# Mutating a minibinder against protein kinase C delta type-like

The target is protein kinase C delta type-like from Hyloidea, possibly just one domain of it.

Target sequence: MPCSTHVLLGLEYLSCGDLDQLLQSKGRLDVNSTRFYAAEMVCGIQHLHAKGIIHRDLKPENILVAETGHVKITDFGLALENMHGDRTATDHAGTEGYIAPEMDAGEEYNAAVDWFSFGVIINKMITGEREYKPKLFNESTSGAKNIILQSDSCNFSQ

Starting minibinder: QSLSAEEQAEQPIEILELVDEFLEEYEELIEEFEDDEDEEEREEEIGELLEEFIRKLIRLQRESQ

In silico complex, binder last:
Amino acid sequence: MPCSTHVLLGLEYLSCGDLDQLLQSKGRLDVNSTRFYAAEMVCGIQHLHAKGIIHRDLKPENILVAETGHVKITDFGLALENMHGDRTATDHAGTEGYIAPEMDAGEEYNAAVDWFSFGVIINKMITGEREYKPKLFNESTSGAKNIILQSDSCNFSQ
Amino acid sequence: QSLSAEEQAEQPIEILELVDEFLEEYEELIEEFEDDEDEEEREEEIGELLEEFIRKLIRLQRESQ
């Protein structure tokens, strides 16, 4: 009898895999699953931000998924600390495709960069492909900027 | 509010409502383009929905400070 399924407890977060592995296996998630994982990530991200932490490298590979379906945010190697109030940073970090446009541009940024990355993850979960490109454009180090009109404030209404 | 009156449910509930709103709009958008073969236009509109969603998240983030 596997009461000692906890025999795998020492491996429990390795055996659960990550969201990228889940998406590779399923292609994409339905709305209800997306909503569930999104809720788990929101709670985690807000917890970090309340502590003054900006993760800066949110992506599916860094979202561990337990057998229960709960998630855990991992890999804080690029995180910034003491980011409270109106504090901003300008250094570059993260993974291509998930980096907020203002960070890519070398502009001042704050915790909103994690919400940008979260939005890209949501898109990948629901559509199955990270084809969030503003239209068609050829990549360059500076060419990924402003995929989202709102990385600064408002598009035209400003 | 009564649901959000719980101490542990301050800003997460508002963000989850934004997620729900985005997902509902996404489903409506997909239905709207169900008979349309223009995937480039659909992808552009999905991108605009995502942009608006992120903007709302950023605004809420500022309010929680």

All structures and outcomes here are computed, with effects judged from interface scores rather than experiments.

## Trial 1: D20E and E51M

D20E with E51M scores level with the starting design, which remains the current lead. On the binder's first helix, the longer Glu20 keeps the salt bridge that Asp20 makes with target Arg35 and adds some packing against it. On the second helix, Glu51 only grazes target Tyr132, whereas Met51 rests on target Phe137 in a shifted pose. The extra contact brings no net gain.

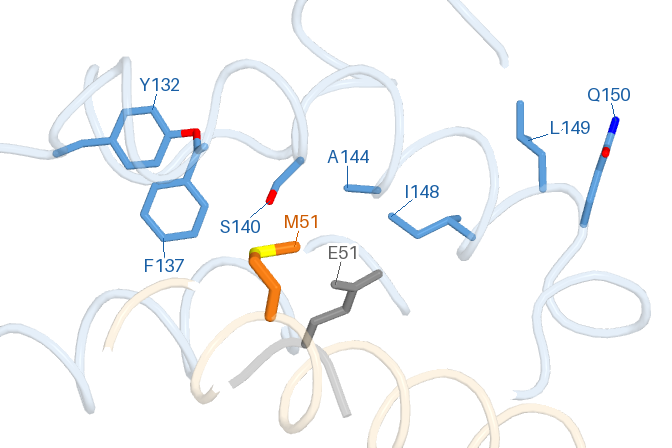
E51M near target Tyr132 and Phe137, with the old side chain gray, the new one orange and target residues blue. Each close-up shows one of several predicted models, with close polar atoms joined by dashes; the text counts only contacts that most of the models share.

## Trial 2: E24K and E51A

Predicted affinity is essentially unchanged by E24K and E51A. Glu24 has no lasting partner, and Lys24 merely brushes the like-charged target Arg35. The pose moves, bringing binder Ala51, Leu50 and Ile54 against target Phe137. Two quite different side chains at 51 have now reached this ring without evident benefit.

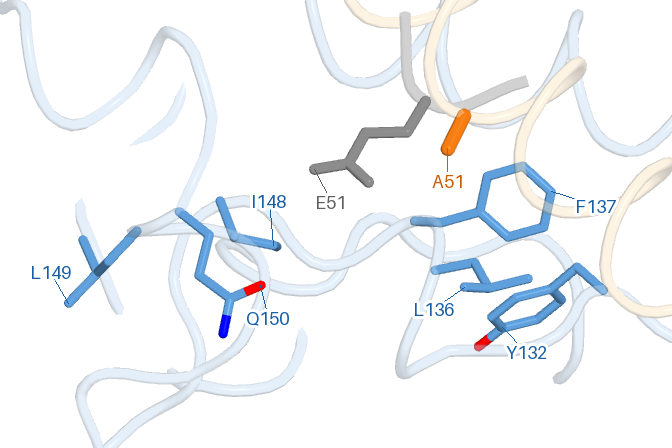
E51A with target Tyr132, Leu136 and Phe137.

## Trial 3: Q65N

Q65N leaves the modelled interaction about as strong as before. At the binder's C-terminus, Gln65 skims target Gly85. The shorter Asn65 also skims target Asp86 and Asn110 after a change of pose, but these contacts are all marginal.

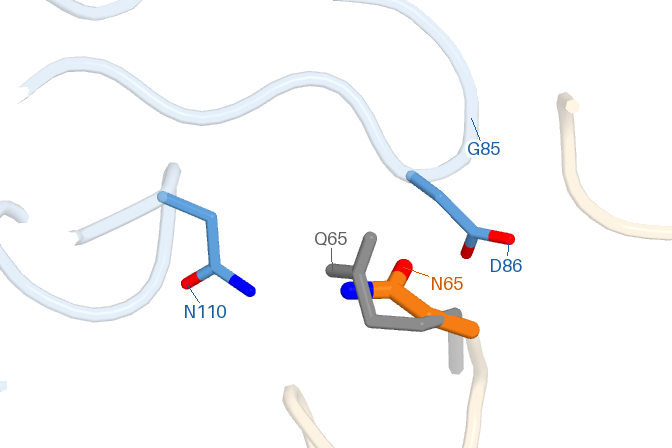
Q65N near target Gly85, Asp86 and Asn110, with the old binder overlaid on the new pose.

## Trial 4: G47I and L57V

By the score, G47I with L57V is on a par with the current lead. Gly47 hardly reaches target Tyr132, while Ile47 packs against target Leu136. Further along the second helix, shortening Leu57 to valine keeps target Trp115 but gives up Phe118. Binder Gln11 also gains a backbone hydrogen bond with target Gln46. Gains and losses may cancel here.

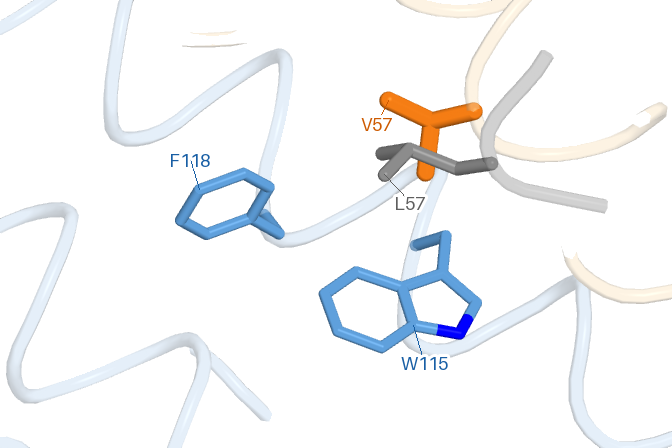
L57V beside target Trp115 and Phe118.

## Trial 5: P12D and L57I

P12D and L57I together make no appreciable difference to the score. Pro12, on the first helix, leans on target Gln46, whereas Asp12 sits loosely by Val42, Cys43 and Gln46 in an altered pose. Ile57 retains both of leucine's aromatic partners, target Trp115 and Phe118, as suits a swap between similar hydrophobic side chains.

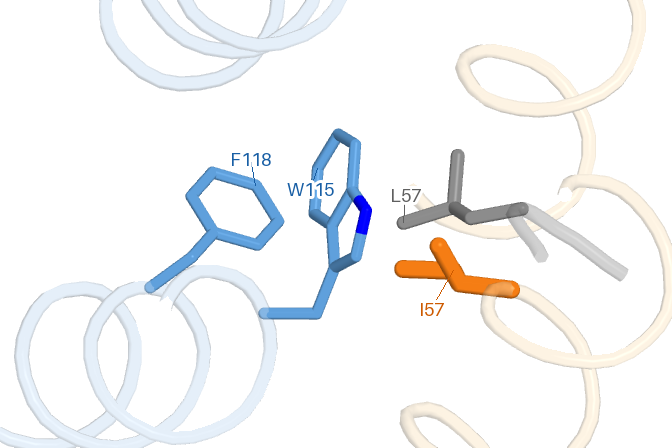
L57I beside target Trp115 and Phe118.

## Trial 6: V19A and F53L

The V19A and F53L variant scores below the current lead. Val19 normally packs against target Phe118, and Phe53 against target Ile122. The mutant cannot be placed confidently, so its contacts are unknown. Trimming a hydrophobic side chain on each helix plausibly leaves this nonpolar surface poorly covered.

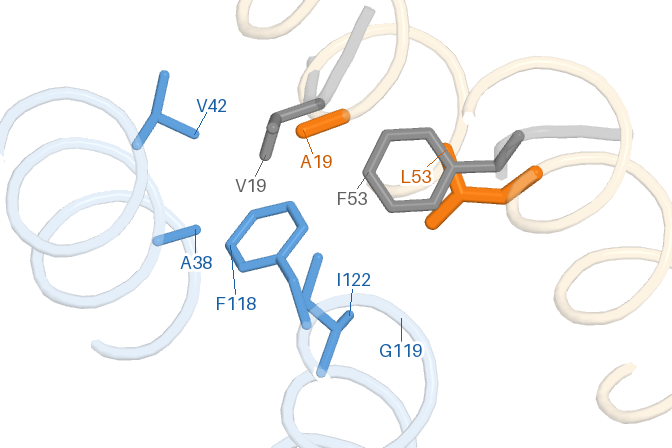
V19A and F53L with target Ala38, Val42, Phe118, Gly119 and Ile122.

## Trial 7: E43S and R55Q

Predicted affinity holds steady with E43S and R55Q. Neither of these second-helix positions contacts the target consistently, before or after, which probably explains why both charges can go.

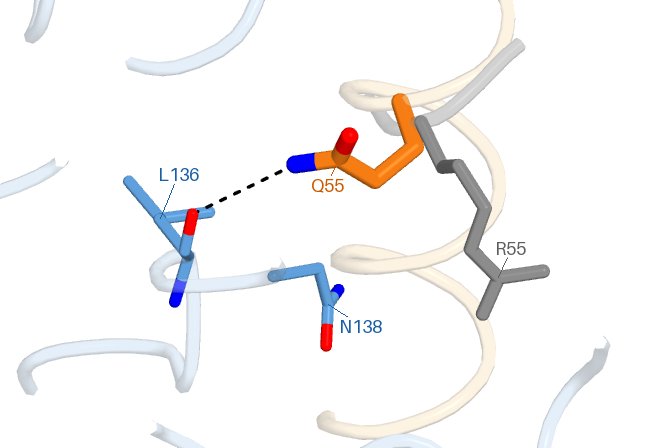
R55Q near target Leu136 and Asn138, with the old binder overlaid on the new pose.

## Trial 8: F22N and L23I

With F22N and L23I, the modelled interaction gets weaker. In the current lead, Phe22 covers target Ile122, and Leu23 lies against target Val31, Thr34 and Arg35. No reliable pose emerges for the mutant. Asparagine is a poor match for a hydrophobic partner, and beta-branched isoleucine may fit differently from leucine, so either could be responsible.

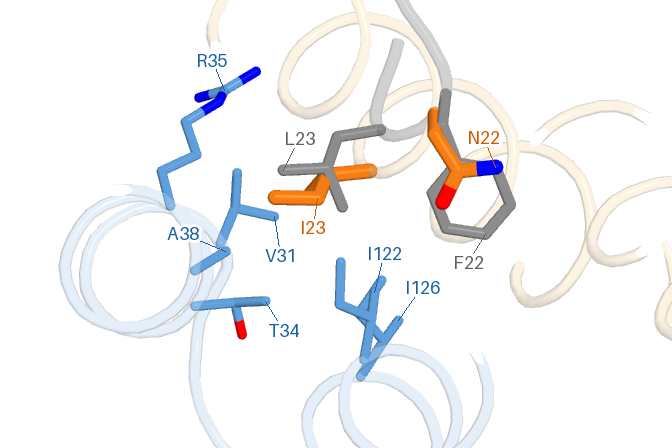
F22N and L23I among target Val31, Thr34, Arg35, Ile122 and Ile126.

## Trial 9: P12A and G47E

Predicted affinity rises sharply with P12A and G47E, and this variant becomes the current lead. Where Gly47 has no side chain to offer, Glu47 packs against target Lys133 and forms a salt bridge with it. Ala12 makes only light contact with target Val42 and Gln46, less than proline's packing on Gln46, but it frees a backbone NH and suits a helix better.

The binder also resettles. Its Gln8 gains a backbone hydrogen bond with target Gln46, Ile15 trades target Val42 for Phe118, and Leu16 reaches target Ala38. The salt bridge and the reseated helix could both contribute.

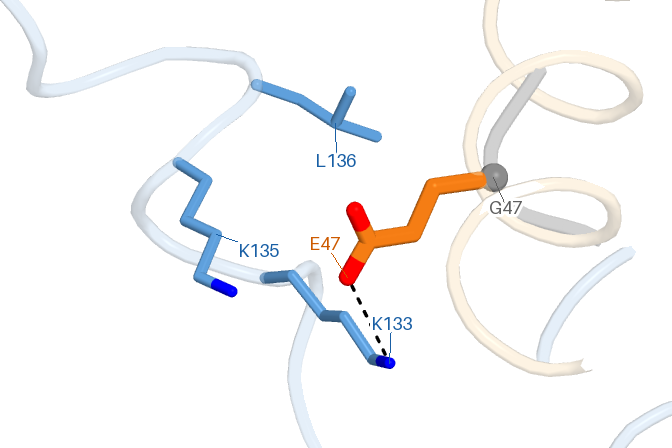
G47E by target Lys133, Lys135 and Leu136, with the old binder overlaid on the new pose.

## Trial 10: A12L and Q61Y

A12L with Q61Y is inferior by the score. Leu12 packs against target Val42 and Cys43, which alanine at most grazes. Late in the second helix, Tyr61 contacts target Ala111 and Trp115 but loses glutamine's hydrogen bond to Trp115.

The pose changes too. Despite some new contacts, binder Ile15, Leu16 and Phe53 lose target Phe118, Ala38 and Gly119, respectively. The added bulk may be disturbing the central packing.

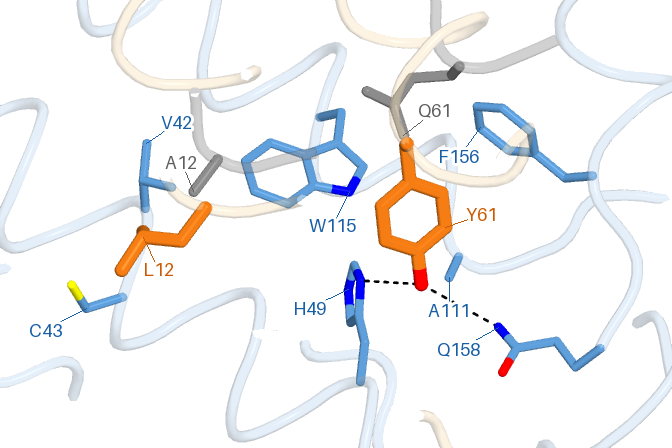
A12L and Q61Y with target Val42, Cys43, Ala111 and Trp115.

## Trial 11: I15R and E47Y

Combining I15R and E47Y makes the modelled interaction stronger, so both are carried forward. Ile15 packs on target Trp115 and Phe118. Arg15 keeps Trp115, exchanges Phe118 for Val42 and Gln46, and hydrogen-bonds to Gln46. Arginine suits such a mixed site, having a nonpolar stem and a polar tip. Tyr47 gives up the salt bridge to target Lys133 and only brushes Tyr132.

In the adjusted pose, binder Ala12 gains a backbone hydrogen bond with target Gln46, while binder Gln11 loses its bond to that residue. The contacts point toward Arg15, though the pair cannot be separated.

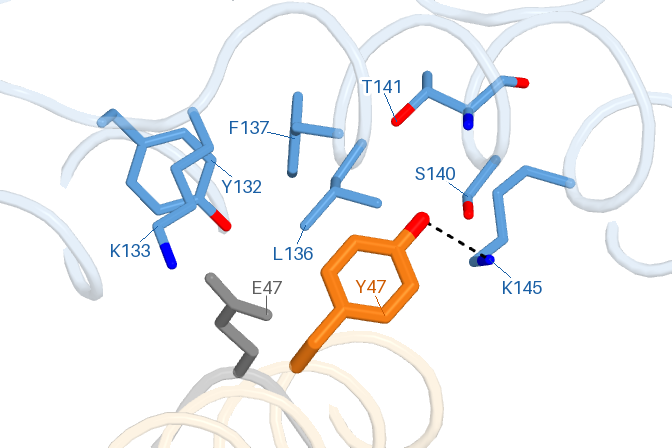
E47Y near target Tyr132, Lys133 and Leu136.

## Trial 12: L16F and Q61M

Predicted affinity falls steeply with L16F and Q61M. Phe16 keeps leucine's contacts with target Ala39 and Val42 and adds Cys43. Met61 packs against target Ala111, Ala112 and Trp115, but cannot reproduce glutamine's hydrogen bond. As the binder shifts, its Asp20 stops packing on target Arg35 and its Ile58 leaves target Ala112.

As in trial 10, a bulkier first helix accompanies the loss of the Trp115 hydrogen bond, and either could be costly.

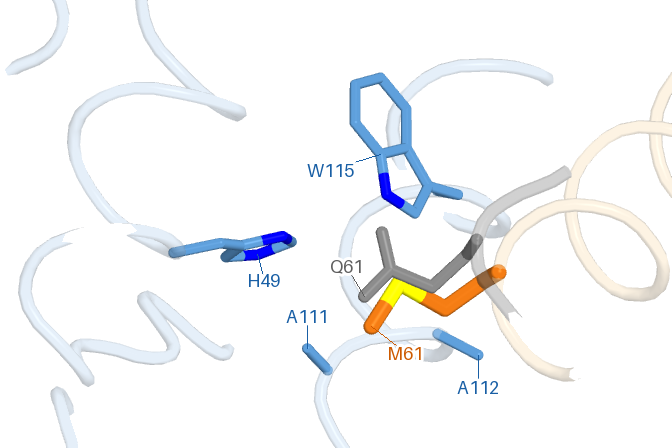
Q61M with target Ala111, Ala112 and Trp115.

## Trial 13: F53L and L57N

F53L paired with L57N scores below the current lead. Leu53 scarcely reaches target Ile122, which the phenylalanine ring covers. Asn57 contacts target Trp115 in place of Leu57's Phe118, putting a polar amide on an aromatic surface. The binder moves, and its Tyr26 loses target Thr127. Both variants containing F53L have now scored lower, although each carries a second mutation.

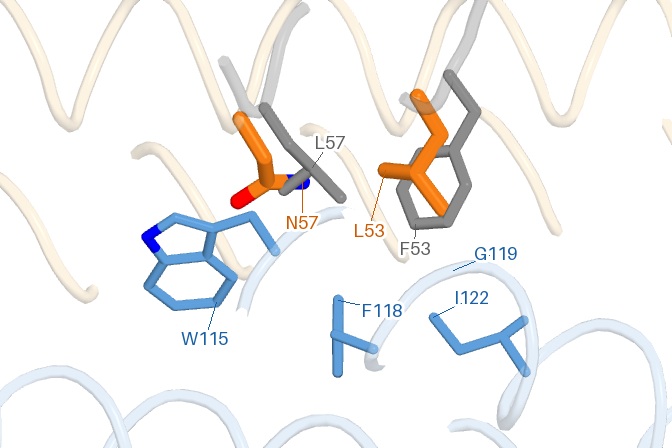
F53L and L57N against target Trp115, Phe118, Gly119 and Ile122.

## Trial 14: I54L

I54L is superior by the score and becomes the current lead. From the second helix, Ile54 packs on target Phe116 and Gly119. Leu54 keeps both and extends to Val120 and Tyr132, while binder Leu16 regains target Ala38. This gain belongs to one mutation, and its likely cause is shape: leucine branches further from the backbone and seems to fill the site better.

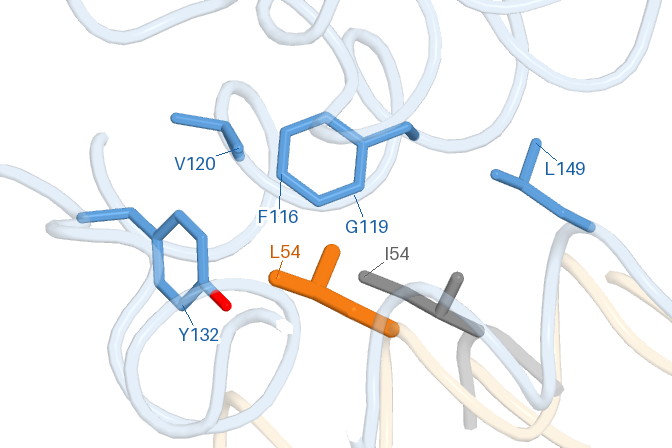
I54L among target Phe116, Gly119, Val120 and Tyr132.

## Trial 15: Q1M

Q1M scores much the same as the current lead. Neither glutamine nor methionine at the binder's N-terminus makes sustained contact with the target.

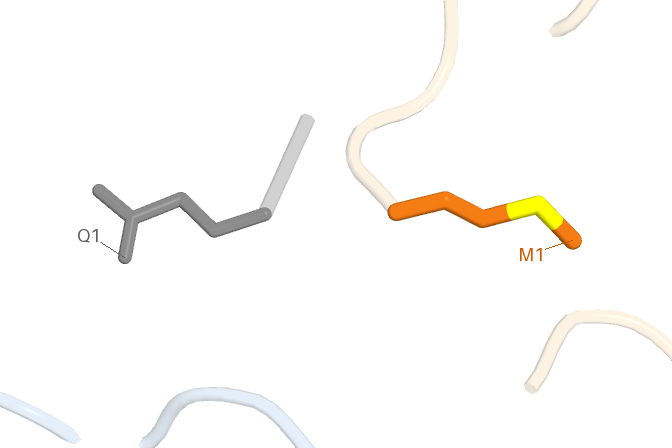
Q1M with the old binder overlaid on the new pose and no target residue close enough to draw.

## Trial 16: F22L and E44W

The modelled interaction gets much weaker with F22L and E44W. Phe22 spans target Ile122, Asn123 and Ile126, but Leu22 keeps only a faint contact with Ile122. On the second helix, Glu44 just grazes target Lys135, whereas Trp44 lies against Ser142.

In the displaced pose, binder Leu23 loses target Ile126, and binder Tyr26 swaps its hydrogen bond to target Arg28 for one to the Ile126 backbone. Losing the ring at 22 would fit trial 8 as well, though the bulky tryptophan may share the blame.

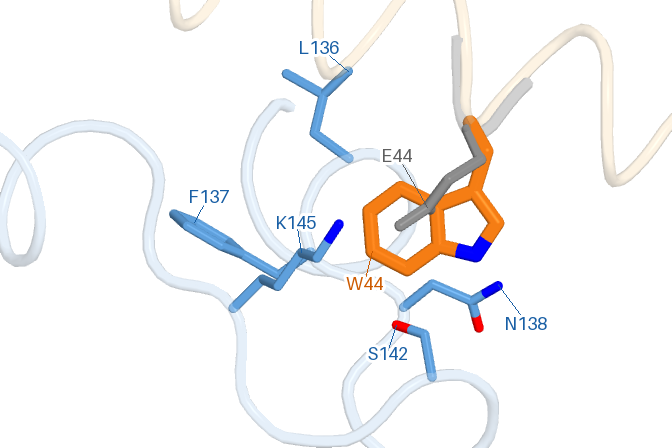
E44W near target Leu136, Phe137 and Ser142, with the old binder overlaid on the new pose.

## Trial 17: R15I and E43K

R15I with E43K lowers predicted affinity. Ile15 returns to target Trp115 and Phe118, giving up arginine's Val42 contact and Gln46 hydrogen bond. The pose shifts, and binder Gln11 bonds to target Gln46 while binder Ala12 lets go.

Glu43, idle in trial 7, forms a salt bridge with target Arg130 in the current lead. Lys43 cannot, and finds no stable partner. Either loss could explain the decline.

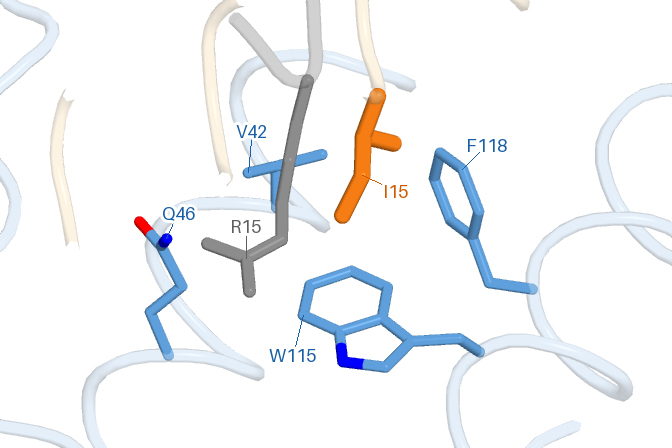
R15I with target Val42, Gln46, Trp115 and Phe118.

## Trial 18: Y47E and R62K

Y47E and R62K leave the score about where it is, and the current lead stays. Tyr47 by now packs on target Tyr132 and Lys135 and hydrogen-bonds to the backbone of Lys133 and Lys135, whereas Glu47 simply packs on Lys133. At 62, arginine skims target Ile148 and lysine skims Asp152 and Asn155. The contacts do not explain why losing tyrosine's bonds costs so little, but the tie hints that Arg15 mattered more in trial 11.

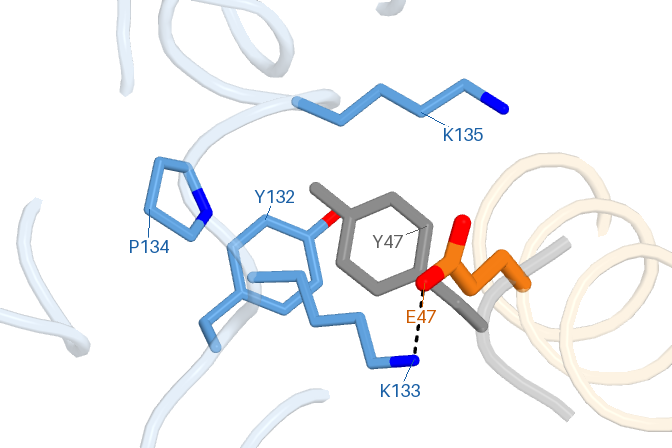
Y47E beside target Tyr132, Lys133, Pro134 and Lys135.

## The final design

The best design comes from trial 14 and carries P12A, I15R, G47Y and I54L. It scores far above the start, with a confidently predicted interface.

Final sequence: QSLSAEEQAEQAIERLELVDEFLEEYEELIEEFEDDEDEEEREEEIYELLEEFLRKLIRLQRESQ

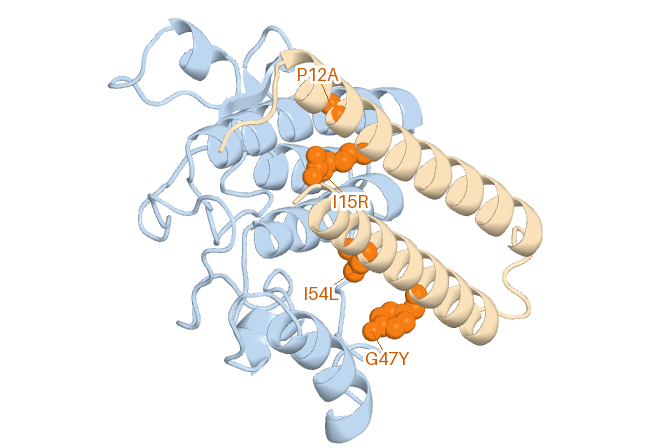
The final complex, with the target pale blue, the binder pale orange and side chains that differ from the start as orange spheres.

## What this target wants from a binder

The predictions favor two helices presenting a well-fitted hydrophobic face. Binder Leu16, Val19 and Leu23 cover the target helix running through Val31, Ala38 and Val42. Binder Phe22 and Phe53 lie over target Ile122, and Leu57 meets target Phe118. Position 54 prefers leucine to isoleucine, the only gain traced to a single mutation.

Around that core, the models favor alanine at 12 and arginine at 15 facing target Gln46, an acid at 20 for target Arg35, and glutamine at 61 for target Trp115. Glu43 pairs with target Arg130, and either tyrosine or glutamate at 47 serves the loop around target Lys133.

Judging from paired mutations, avoid shrinking 19, 22 or 53, making 22 or 57 polar, enlarging 12, 16 or 44, reversing the charge at 43, or removing the hydrogen bond at 61. The changes tried at 1, 24, 51, 55, 62 and 65 offer no predicted benefit.